Designing a minibinder for an Actinobacillus factor H binding protein domain

The target is a factor H binding protein domain-containing protein from Actinobacillus, and the sequence here may cover just one domain. The site is a broad surface of beta strands and adjoining loops, where glycine-rich and hydrophobic patches lie beside acidic ones.

Target sequence: MKALKQINVDGVMIDLASEKVGFVEKDLGNGIKGKVYNQTYSAIGYALPKDVKTDQYGRVIDERASEDDVGEFGLATKFKDLPTAGAYHYSGVSFGANSEGKLSLDADFANKKVSGEITDRKLLSNGKSLFNLELLETGIRQIAQNGEEVHFAGVAKAKVEGNDVHSAYGGKFMGPNAEEVLGYVADDTGGIYEAFSGKK

The binder has 81 residues, forming a short strand and three helices.

Starting design: MEVELDDAAEDMYEFLANYLDDDDDDDDYELTPEEYEVLRRMYRRLRRRLRRRRRRRRRRGRGDKSPLEIFAELFFGALAQ

Predicted structure:
């Protein structure tokens, strides 16, 4: 049986059986743009003003924006469905309102560890290179209170103008066999400035 | 199976909470004290953001849709054809 994404819209369940992997953008009217990276089991993205203000590192600094404007959909992998052995490499994308980059993430399910990096980051507005993000090694944990959910969270490290800067990243696996991964990187204020999505 | 829209702030809050409040007696990876403090600081800041959001939602009302919810309805509405 094909795993399907469904979303509840005003009491109506809509199947999200998408065949297209990749970025999808839509003008939502009233000056708002939506951007999503779509995969087989997941989608992650934002809905923000087309002219949203960002700083020199692509972080959103516009009071019109909030964390409600970034989110994800999909079929989260349950603990019972995680691989119990093996190590896998996930590759994909990262992005924000004014940035795009490449995700590389390694998951060792035998030892329940993840680590990775986000590289080749560029500002979309002018093409300038942005600092890389190192996703420091951390563990994959089952959520004890909610049964079968599995997450990871760890430190994201960057070198910014010669200085080490530390923030947080976190994510989860998507699909019936952890085929995909998604998550976020936060800045030191708790604001989300980069989303990521990948597959193995 | 039902798919829910999860926003980034709630996701990150859950990701960090699972690490910071859990007693690690399994084979889970142990963070250094410095890494733990980074995550704890981020957790507190994110909690503050969520509290501000809750106040805004009370003023805005329960039925108002966020921009991301509107996007999901418009983006995925074509799949219902």
């Amino acid at each position: 049986m094909k795993a399907l994404k469904q979303i509840n819209v005003d009491g109506v369940m809509i199947d999200l059986a998408s065949e297209k992997v990749g970025f999808v953008e839509k003008d939502l009217g009233n000056g708002i743009k939506g951007k999503v990276y779509n995969q087989t089991y997941s989608a992650i993205g934002y809905a923000l003003p087309k002219d949203v203000k960002t700083d020199q590192y692509g972080r959103v600094i516009d009071e019109r924006a909030s964390e409600d404007d970034v989110g994800e959909f999909g079929l989260a992998t349950k603990f019972k469905d995680l691989p119990t052995a093996g190590a896998y490499h996930y590759s994909g994308v990262s992005f924000g309102a004014n940035s795009e980059g490449k995700l590389s993430l390694d998951a060792d399910f035998a030892n329940k560890k993840v680590s990775g990096e986000i590289t080749d980051r560029k500002l979309l507005s002018n093409g300038k290179s942005l600092f890389n993000l190192e996703l420091l090694e951390t563990g994959i944990r089952q959520i004890a209170q909610n049964g079968e959910e599995v997450h990871f969270a760890g430190v994201a490290k960057a070198k910014v103008e010669g200085n080490d800067v530390h923030s947080a990243y976190g994510g989860k696996f998507m699909g019936p066999n952890a085929e995909e991964v998604l998550g976020y990187v936060a800045d030191d204020t708790g604001g989300i400035y980069e989303a990521f999505s990948g597959k193995k | 199976m039902e798919v829910e829209l999860d926003d980034a702030a709630e996701d990150m809050y859950e990701f960090l909470a699972n690490y910071l409040d859990d007693d690690d007696d399994d084979d889970d990876y142990e963070l250094t004290p410095e890494e733990y403090e980074v995550l704890r600081r981020m957790y507190r800041r994110l909690r503050r953001r969520l509290r501000r959001r809750r106040r805004r939602r009370r003023r805005r009302g329960r039925g108002d849709k966020s921009p991301l919810e509107i996007f999901a309805e418009l983006f995925f509405g074509a799949l219902a054809q």

All structures and binding effects described here come from computation rather than experiment. Each variant is compared with the template, the best design so far. Target residues are identified as such; all others belong to the binder.

1. Q: Leu16 in helix 1 grazes target Ala153 and Ala168, while Arg53 in helix 2 forms a salt bridge with target Asp68. What does Leu16Phe/Arg53Lys do?
A: The predicted effect is negative, so the starting design remains the template. Phe16 packs against both alanines, but Met12 and Leu39 lose target Ala168, and Lys53 makes no salt bridge. Crowding or the missing charge pair could be responsible.

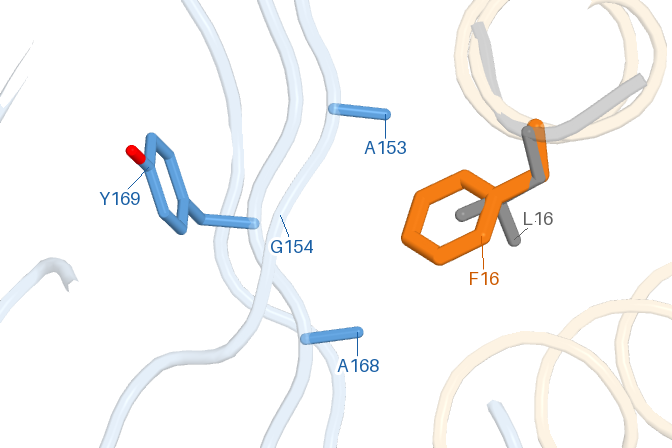
Leu16Phe beside target Ala153, Ala168 and Tyr169, with the old side chain gray, the new one orange and target residues blue. Each close-up shows one of several predicted models, with close polar atoms joined by dashes; the text counts only contacts that most of the models share.

2. Q: On the strand, Glu4 brushes target Glu72 and Phe73, and Leu5 rests on the latter. In the helices, Ala9 meets target Glu67 and Arg45 hydrogen-bonds to the backbone of target Asp188. How does Glu4Arg/Leu5Phe/Ala9Leu/Arg45Lys fare?
A: It is expected to be a stronger binder and becomes the template, carrying all four substitutions forward. Arg4 pairs with target Glu149, and Phe5 spreads over target Gly71, Glu72 and Phe73, while Leu9 and Lys45 keep the contacts named above. Better charge matching and broader strand packing plausibly help, though neither is isolated.

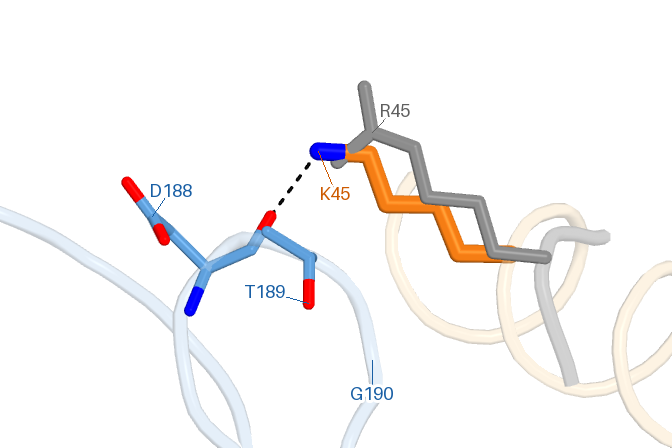
Arg45Lys near target Asp188, Thr189 and Gly190.

3. Q: Loop residue Asp27 has no lasting partner, and Glu35 in helix 2 leans on target Val155. What follows from Asp27Tyr/Glu35Gln?
A: The predicted effect is neutral, and the template stays. Tyr27 finds no partner either, and Gln35 retains the valine contact, which apparently needs no charge.

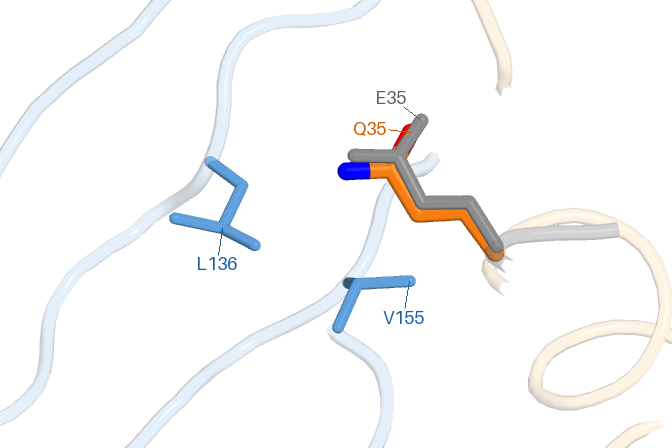
Glu35Gln with target Leu136 and Val155.

4. Q: In helix 2, Leu39 covers target Gly154, Val155 and Ala168, while Arg49 and Arg57 pair with target Glu67 and Asp68, respectively. Phe76 in helix 3 contacts target Ala43 and Phe73. What about Leu39Glu/Arg49Glu/Arg57Glu/Phe76Gly?
A: This variant is expected to be a much weaker binder and is set aside. It cannot be placed reliably on the target, so its contacts are unknown. Removing two hydrophobic side chains while turning acids toward an acidic loop probably combines several penalties.

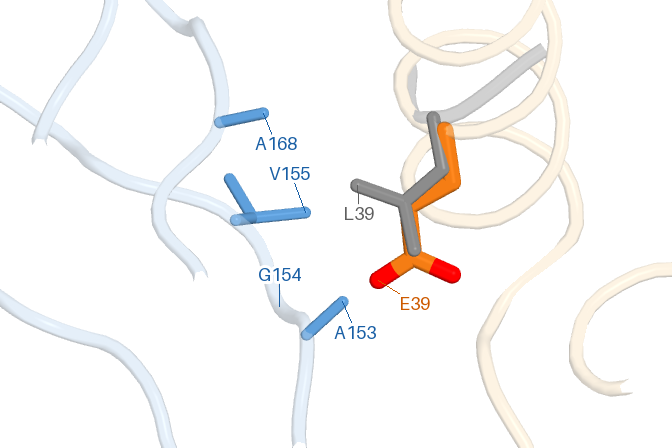
Leu39Glu, overlaid on the template's pose, beside target Gly154, Val155 and Ala168.

5. Q: Strand residue Asp6 bonds backbone to backbone with target Glu72 and forms a salt bridge with target Lys172. Arg41 in helix 2 has no regular contact. Does Asp6Ile/Arg41Asn matter?
A: Predicted binding is about the same, leaving the template in place. Ile6 keeps the backbone bond and packs against the glutamate. Relief from acid-to-acid repulsion may offset the lost salt bridge.

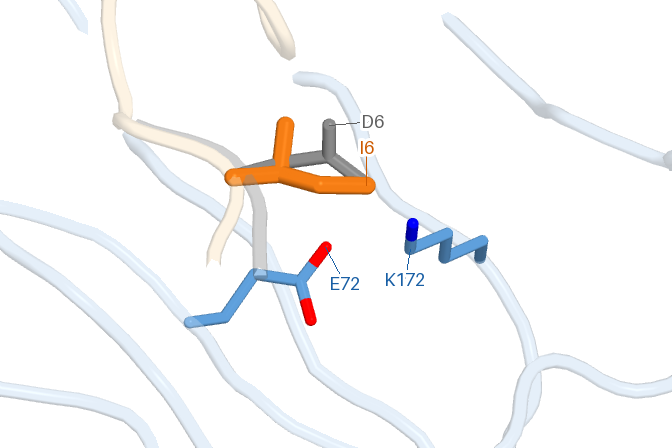
Asp6Ile with target Glu72 and Lys172.

6. Q: Ala8 in helix 1 nestles against target Val70, Tyr184 and Ile192, sharing a backbone hydrogen bond with the valine. Glu35 touches target Val155. What comes of Ala8Val/Glu35Asp?
A: The predicted effect is strongly negative, and the template is retained. The binder shifts: Val8 bonds to target Glu72 instead, Asp35 bonds to target His166, and Asp6 and Asp11 lose polar contacts. Branched valine may be too bulky for alanine's niche.

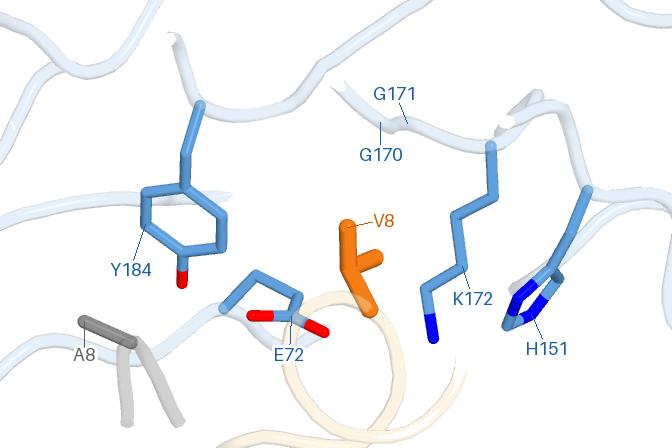
Ala8Val near target Glu72, Lys172 and Tyr184, with the template overlaid on the variant's pose.

7. Q: Ala8 occupies that same niche, and loop residue Tyr29 lies along target Glu137, Thr138 and Gly139. How does Ala8Leu/Tyr29Ser compare?
A: A much weaker binder is expected, so neither substitution is kept. Leu8 contacts target Gly171, Gly183 and Tyr184 but lacks the bond to target Val70, and Ser29 only skims target Lys113. Both enlargements suggest that position 8 has little room, although neither occurs alone.

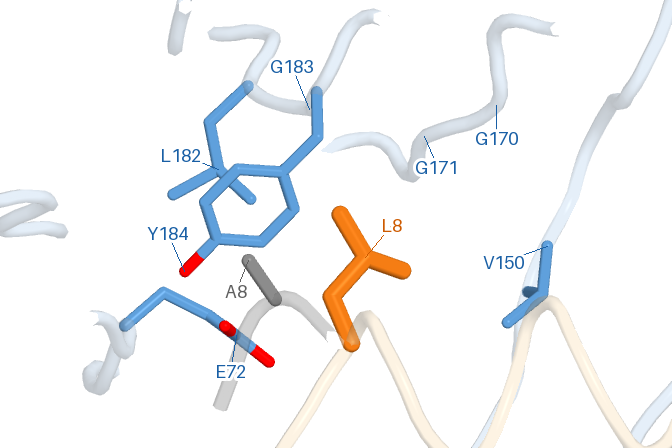
Ala8Leu near target Gly171, Gly183 and Tyr184, with the template overlaid on the variant's pose.

8. Q: Terminal Met1 lightly touches target Leu75, and Asn18 in helix 1 rests against target Ile143. What does Met1Asp/Asn18Ala change?
A: The predicted effect is negligible, and the template stands. Both new residues make only glancing contact, suggesting that the original side chains contribute little.

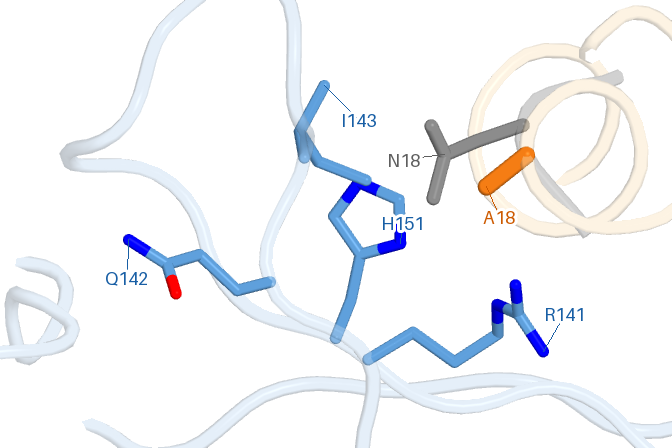
Asn18Ala beside target Arg141, Ile143 and His151.

9. Q: Along helix 2, Val38 fits against target Val155, His166 and Ser167, and Arg56 pairs with target Glu67. What happens with Val38Gly/Arg56Trp?
A: The variant is expected to be a weaker binder and is dropped. Neither replacement holds a contact. Lost packing, the lost salt bridge and glycine's tendency to loosen helices could all contribute.

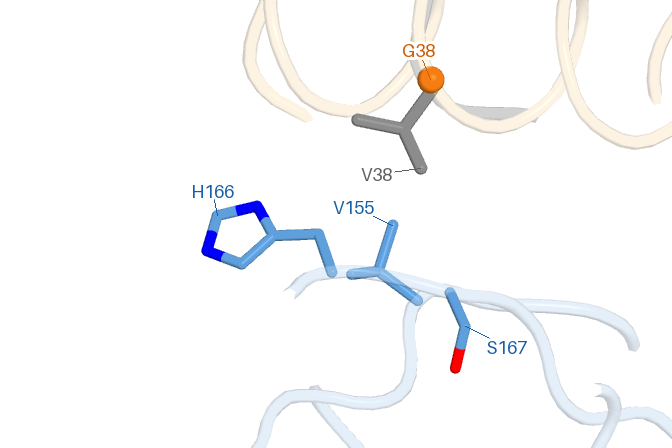
Val38Gly with target Val155, His166 and Ser167.

10. Q: Tyr19 in helix 1 hydrogen-bonds to target Thr138 and Gly139, while Leu68 in helix 3 touches target Asp68, Asp69 and Val70. Where does Tyr19Glu/Leu68Tyr lead?
A: Predicted binding stays level, and the template is unchanged. Tyr68 disengages, and Glu19 trades the hydrogen bonds for a salt bridge with target Arg141, which may compensate.

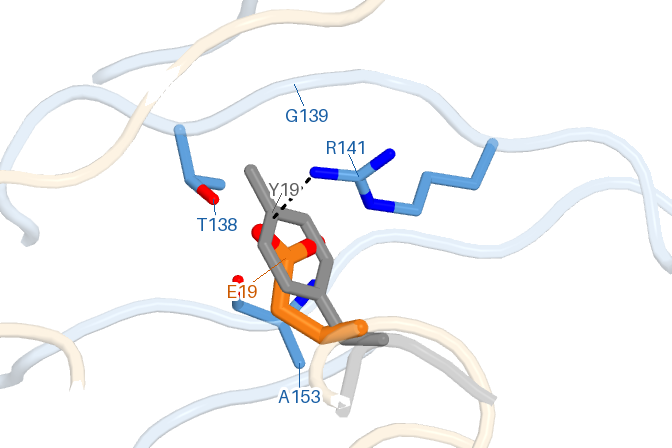
Tyr19Glu near target Thr138, Gly139 and Arg141.

11. Q: Lys45 bonds to the backbone of target Asp188 and touches target Thr189, whereas Ala78 in the tail has no settled contact. What is the effect of Lys45Gln/Ala78Gly?
A: Essentially none is predicted, so the template remains. Gln45 keeps only the threonine contact and Gly78 stays free, suggesting that the hydrogen bond is dispensable.

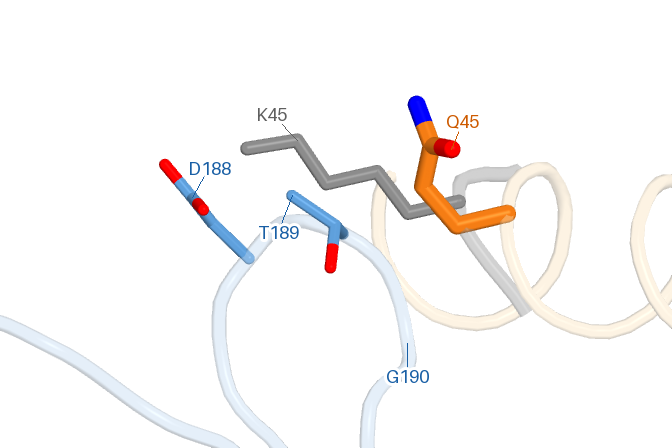
Lys45Gln beside target Asp188 and Thr189.

12. Q: Asp6 pairs with target Lys172, and Arg49 engages target Glu67 and Thr189. Phe75 in helix 3 lies on target Lys26 and Val36, and Ala78 is free. How does Asp6Glu/Arg49Glu/Phe75Trp/Ala78His do?
A: Its predicted effect is negative, and it is discarded. Glu6 loses the salt bridge, Trp75 contacts target Val24 and Lys26, and His78 remains free. Glu49 sits near target Glu67, which also loses Arg52 and Arg56 as partners. Repulsion there is a likely contributor, consistent with variant 4.

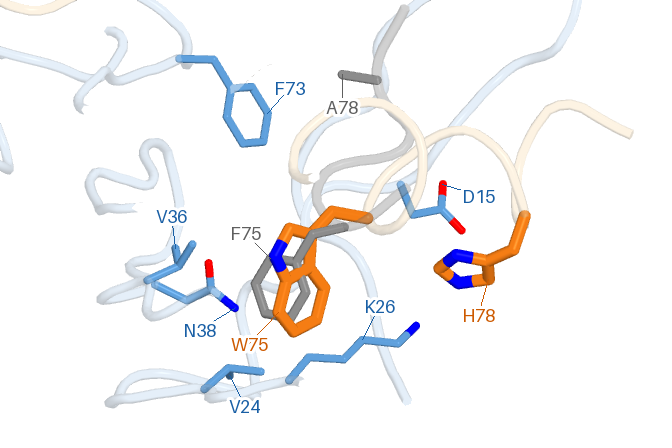
Phe75Trp/Ala78His with target Val24, Lys26, Val36 and Phe73.

13. Q: Asp11 in helix 1 hydrogen-bonds to target Tyr184 while lying near the like charge of target Glu72. Arg56 pairs with target Glu67. What should we expect of Asp11His/Arg56Trp?
A: The predicted effect is large and negative; the template holds. His11 bonds to target Glu72 and touches target Lys172 but leaves the tyrosine, while Trp56 meets target Ser66. Variant 9 shares Arg56Trp and suffers less, hinting that histidine fits poorly here.

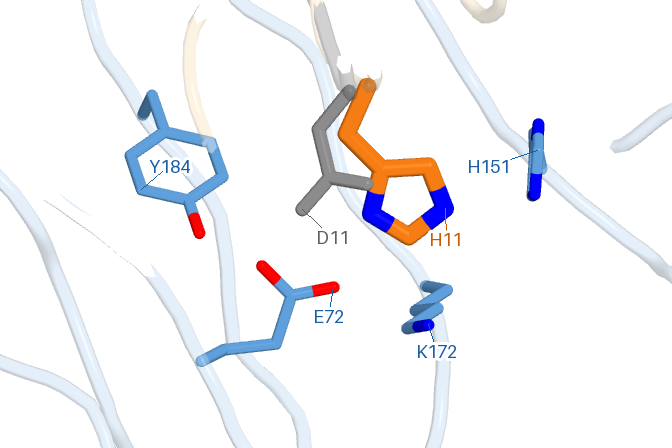
Asp11His among target Glu72, Lys172 and Tyr184.

14. Q: Phe15 in helix 1 covers target His151, Gly170 and Gly171, and Phe71 in helix 3 covers target Leu28, Gly34, Val36 and Ala47. What does Phe15Ser/Phe71His bring?
A: A comparable binder is expected, and the template is kept. Ser15 hydrogen-bonds to target His151, His71 retains only target Leu28, and Asp11 loses its bond to target Tyr184. The contacts do not explain this tolerance, but it suggests that losing that bond alone cannot account for variant 13.

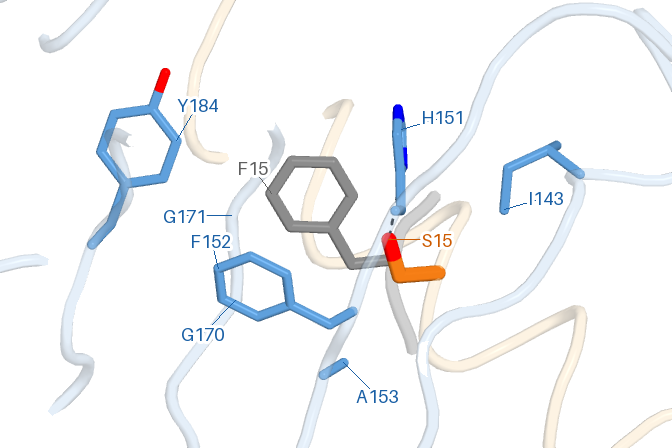
Phe15Ser near target His151, Gly170 and Gly171.

15. Q: Phe5 spans target Gly71 to Phe73, and nearby Asp7 grazes target Val70, Gly71 and Tyr184. Tyr19 and Tyr29 hydrogen-bond to the target loop from Glu137 to Gly139. What results from Phe5Lys/Asp7Leu/Tyr19Phe/Tyr29Trp?
A: We expect a weaker binder, and nothing is carried forward. Lys5 and Trp29 disengage, Leu7 touches target Asp68, and Phe19 holds target Arg141 and Ala153 but releases the loop. Lost strand packing is one plausible cause among several.

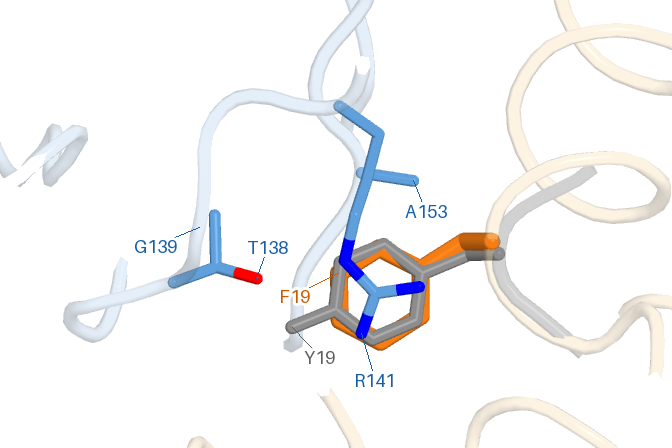
Tyr19Phe with target Thr138, Gly139, Arg141 and Ala153.

16. Q: Tyr29 lies along that same loop, and Leu68 touches target Asp68 to Val70. What about Tyr29Gln/Leu68Ile?
A: The predicted effect is neutral, so the template continues. Gln29 loses contact, while Ile68 packs against target Tyr46, Asp69 and Val70. Tyr29 thus seems replaceable, pointing toward the other substitutions in variants 7 and 15.

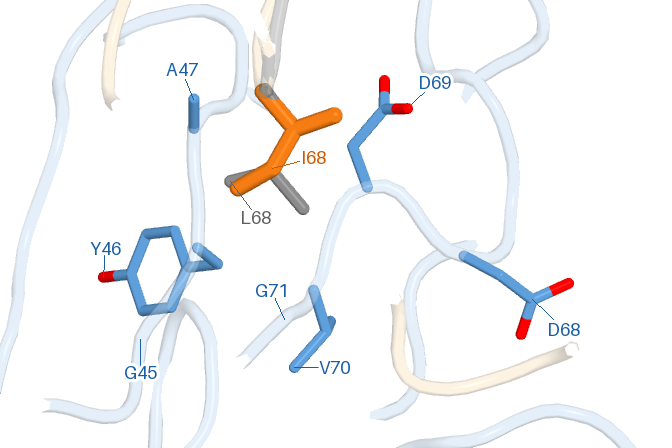
Leu68Ile beside target Tyr46, Asp69 and Val70.

17. Q: Arg49 pairs with target Glu67 and hydrogen-bonds to target Thr189, while terminal Gln81 has no stable partner. How does Arg49Lys/Gln81Glu turn out?
A: No appreciable change is predicted, and the template stays. Glu81 is unengaged, and Lys49 keeps the salt bridge without the threonine bonds. Alongside the Arg49Glu variants, this suggests that charge matters more here than arginine's shape.

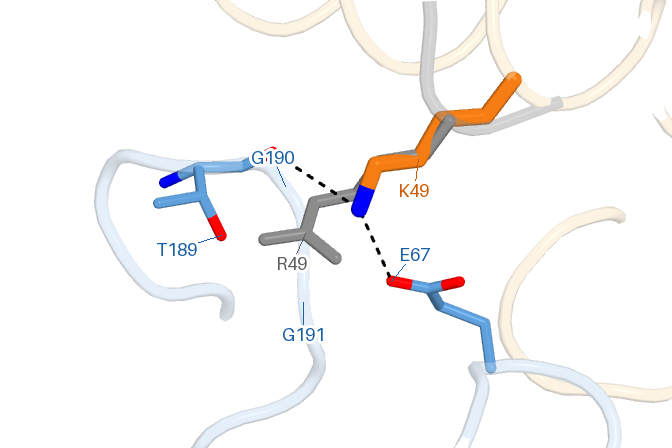
Arg49Lys near target Glu67, Thr189 and Gly190.

18. Q: Leu74 in helix 3 just reaches target Lys26, and Ala78 has no regular partner. What does Leu74Arg/Ala78Val do?
A: The predicted effect is positive, and both substitutions enter the template. Arg74 hydrogen-bonds to target Lys26, Leu28 and Asn30 and lies against that leucine, while Val78 packs against target Phe73. Arginine's long stem and polar tip seem suited to this mixed surface, though valine's hydrophobic contact may share the credit.

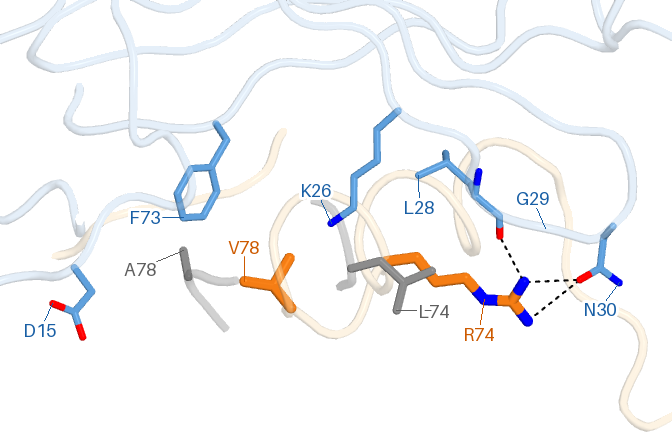
Leu74Arg/Ala78Val with target Lys26, Leu28, Asn30 and Phe73.

Variant 18 is the best design overall. It carries Glu4Arg/Leu5Phe/Ala9Leu/Arg45Lys/Leu74Arg/Ala78Val and is expected to be a much stronger binder than the starting design.

Final design: MEVRFDDALEDMYEFLANYLDDDDDDDDYELTPEEYEVLRRMYRKLRRRLRRRRRRRRRRGRGDKSPLEIFAERFFGVLAQ

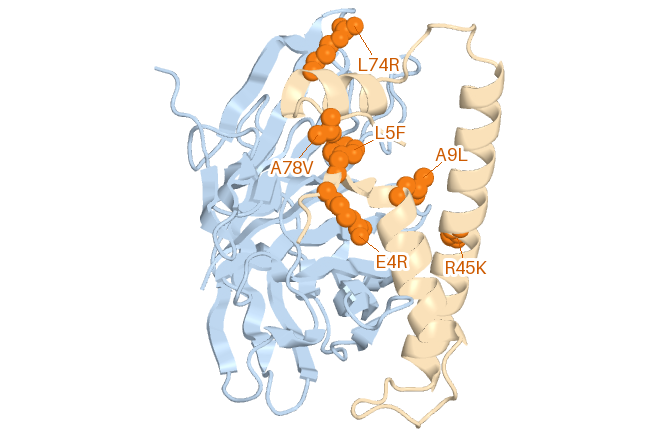
The whole final complex, with the target pale blue, the binder pale orange and side chains that differ from the start as orange spheres.

What does this target want from a binder? The predictions favor a strand paired with the target's backbone around Glu72, with a positive residue at binder position 4 and an aromatic one at 5. They favor small alanine at 8, aspartate at 11, hydrophobic side chains at 38 and 39, and positive charge along helix 2, notably at 49, facing the target's acidic loop from Glu67 to Asp69. Arginine at 74 with a small hydrophobic residue at 78 extends the modelled interface. Positions 6, 15, 18, 19, 29, 45, 68 and 71 appear to tolerate at least some replacements.

Because the substitutions come in groups, each preference is an inference. Together, the predictions argue against bulk at 8, histidine at 11, stripping away the packing at 5, 38 or 39, and placing acids opposite the acidic loop.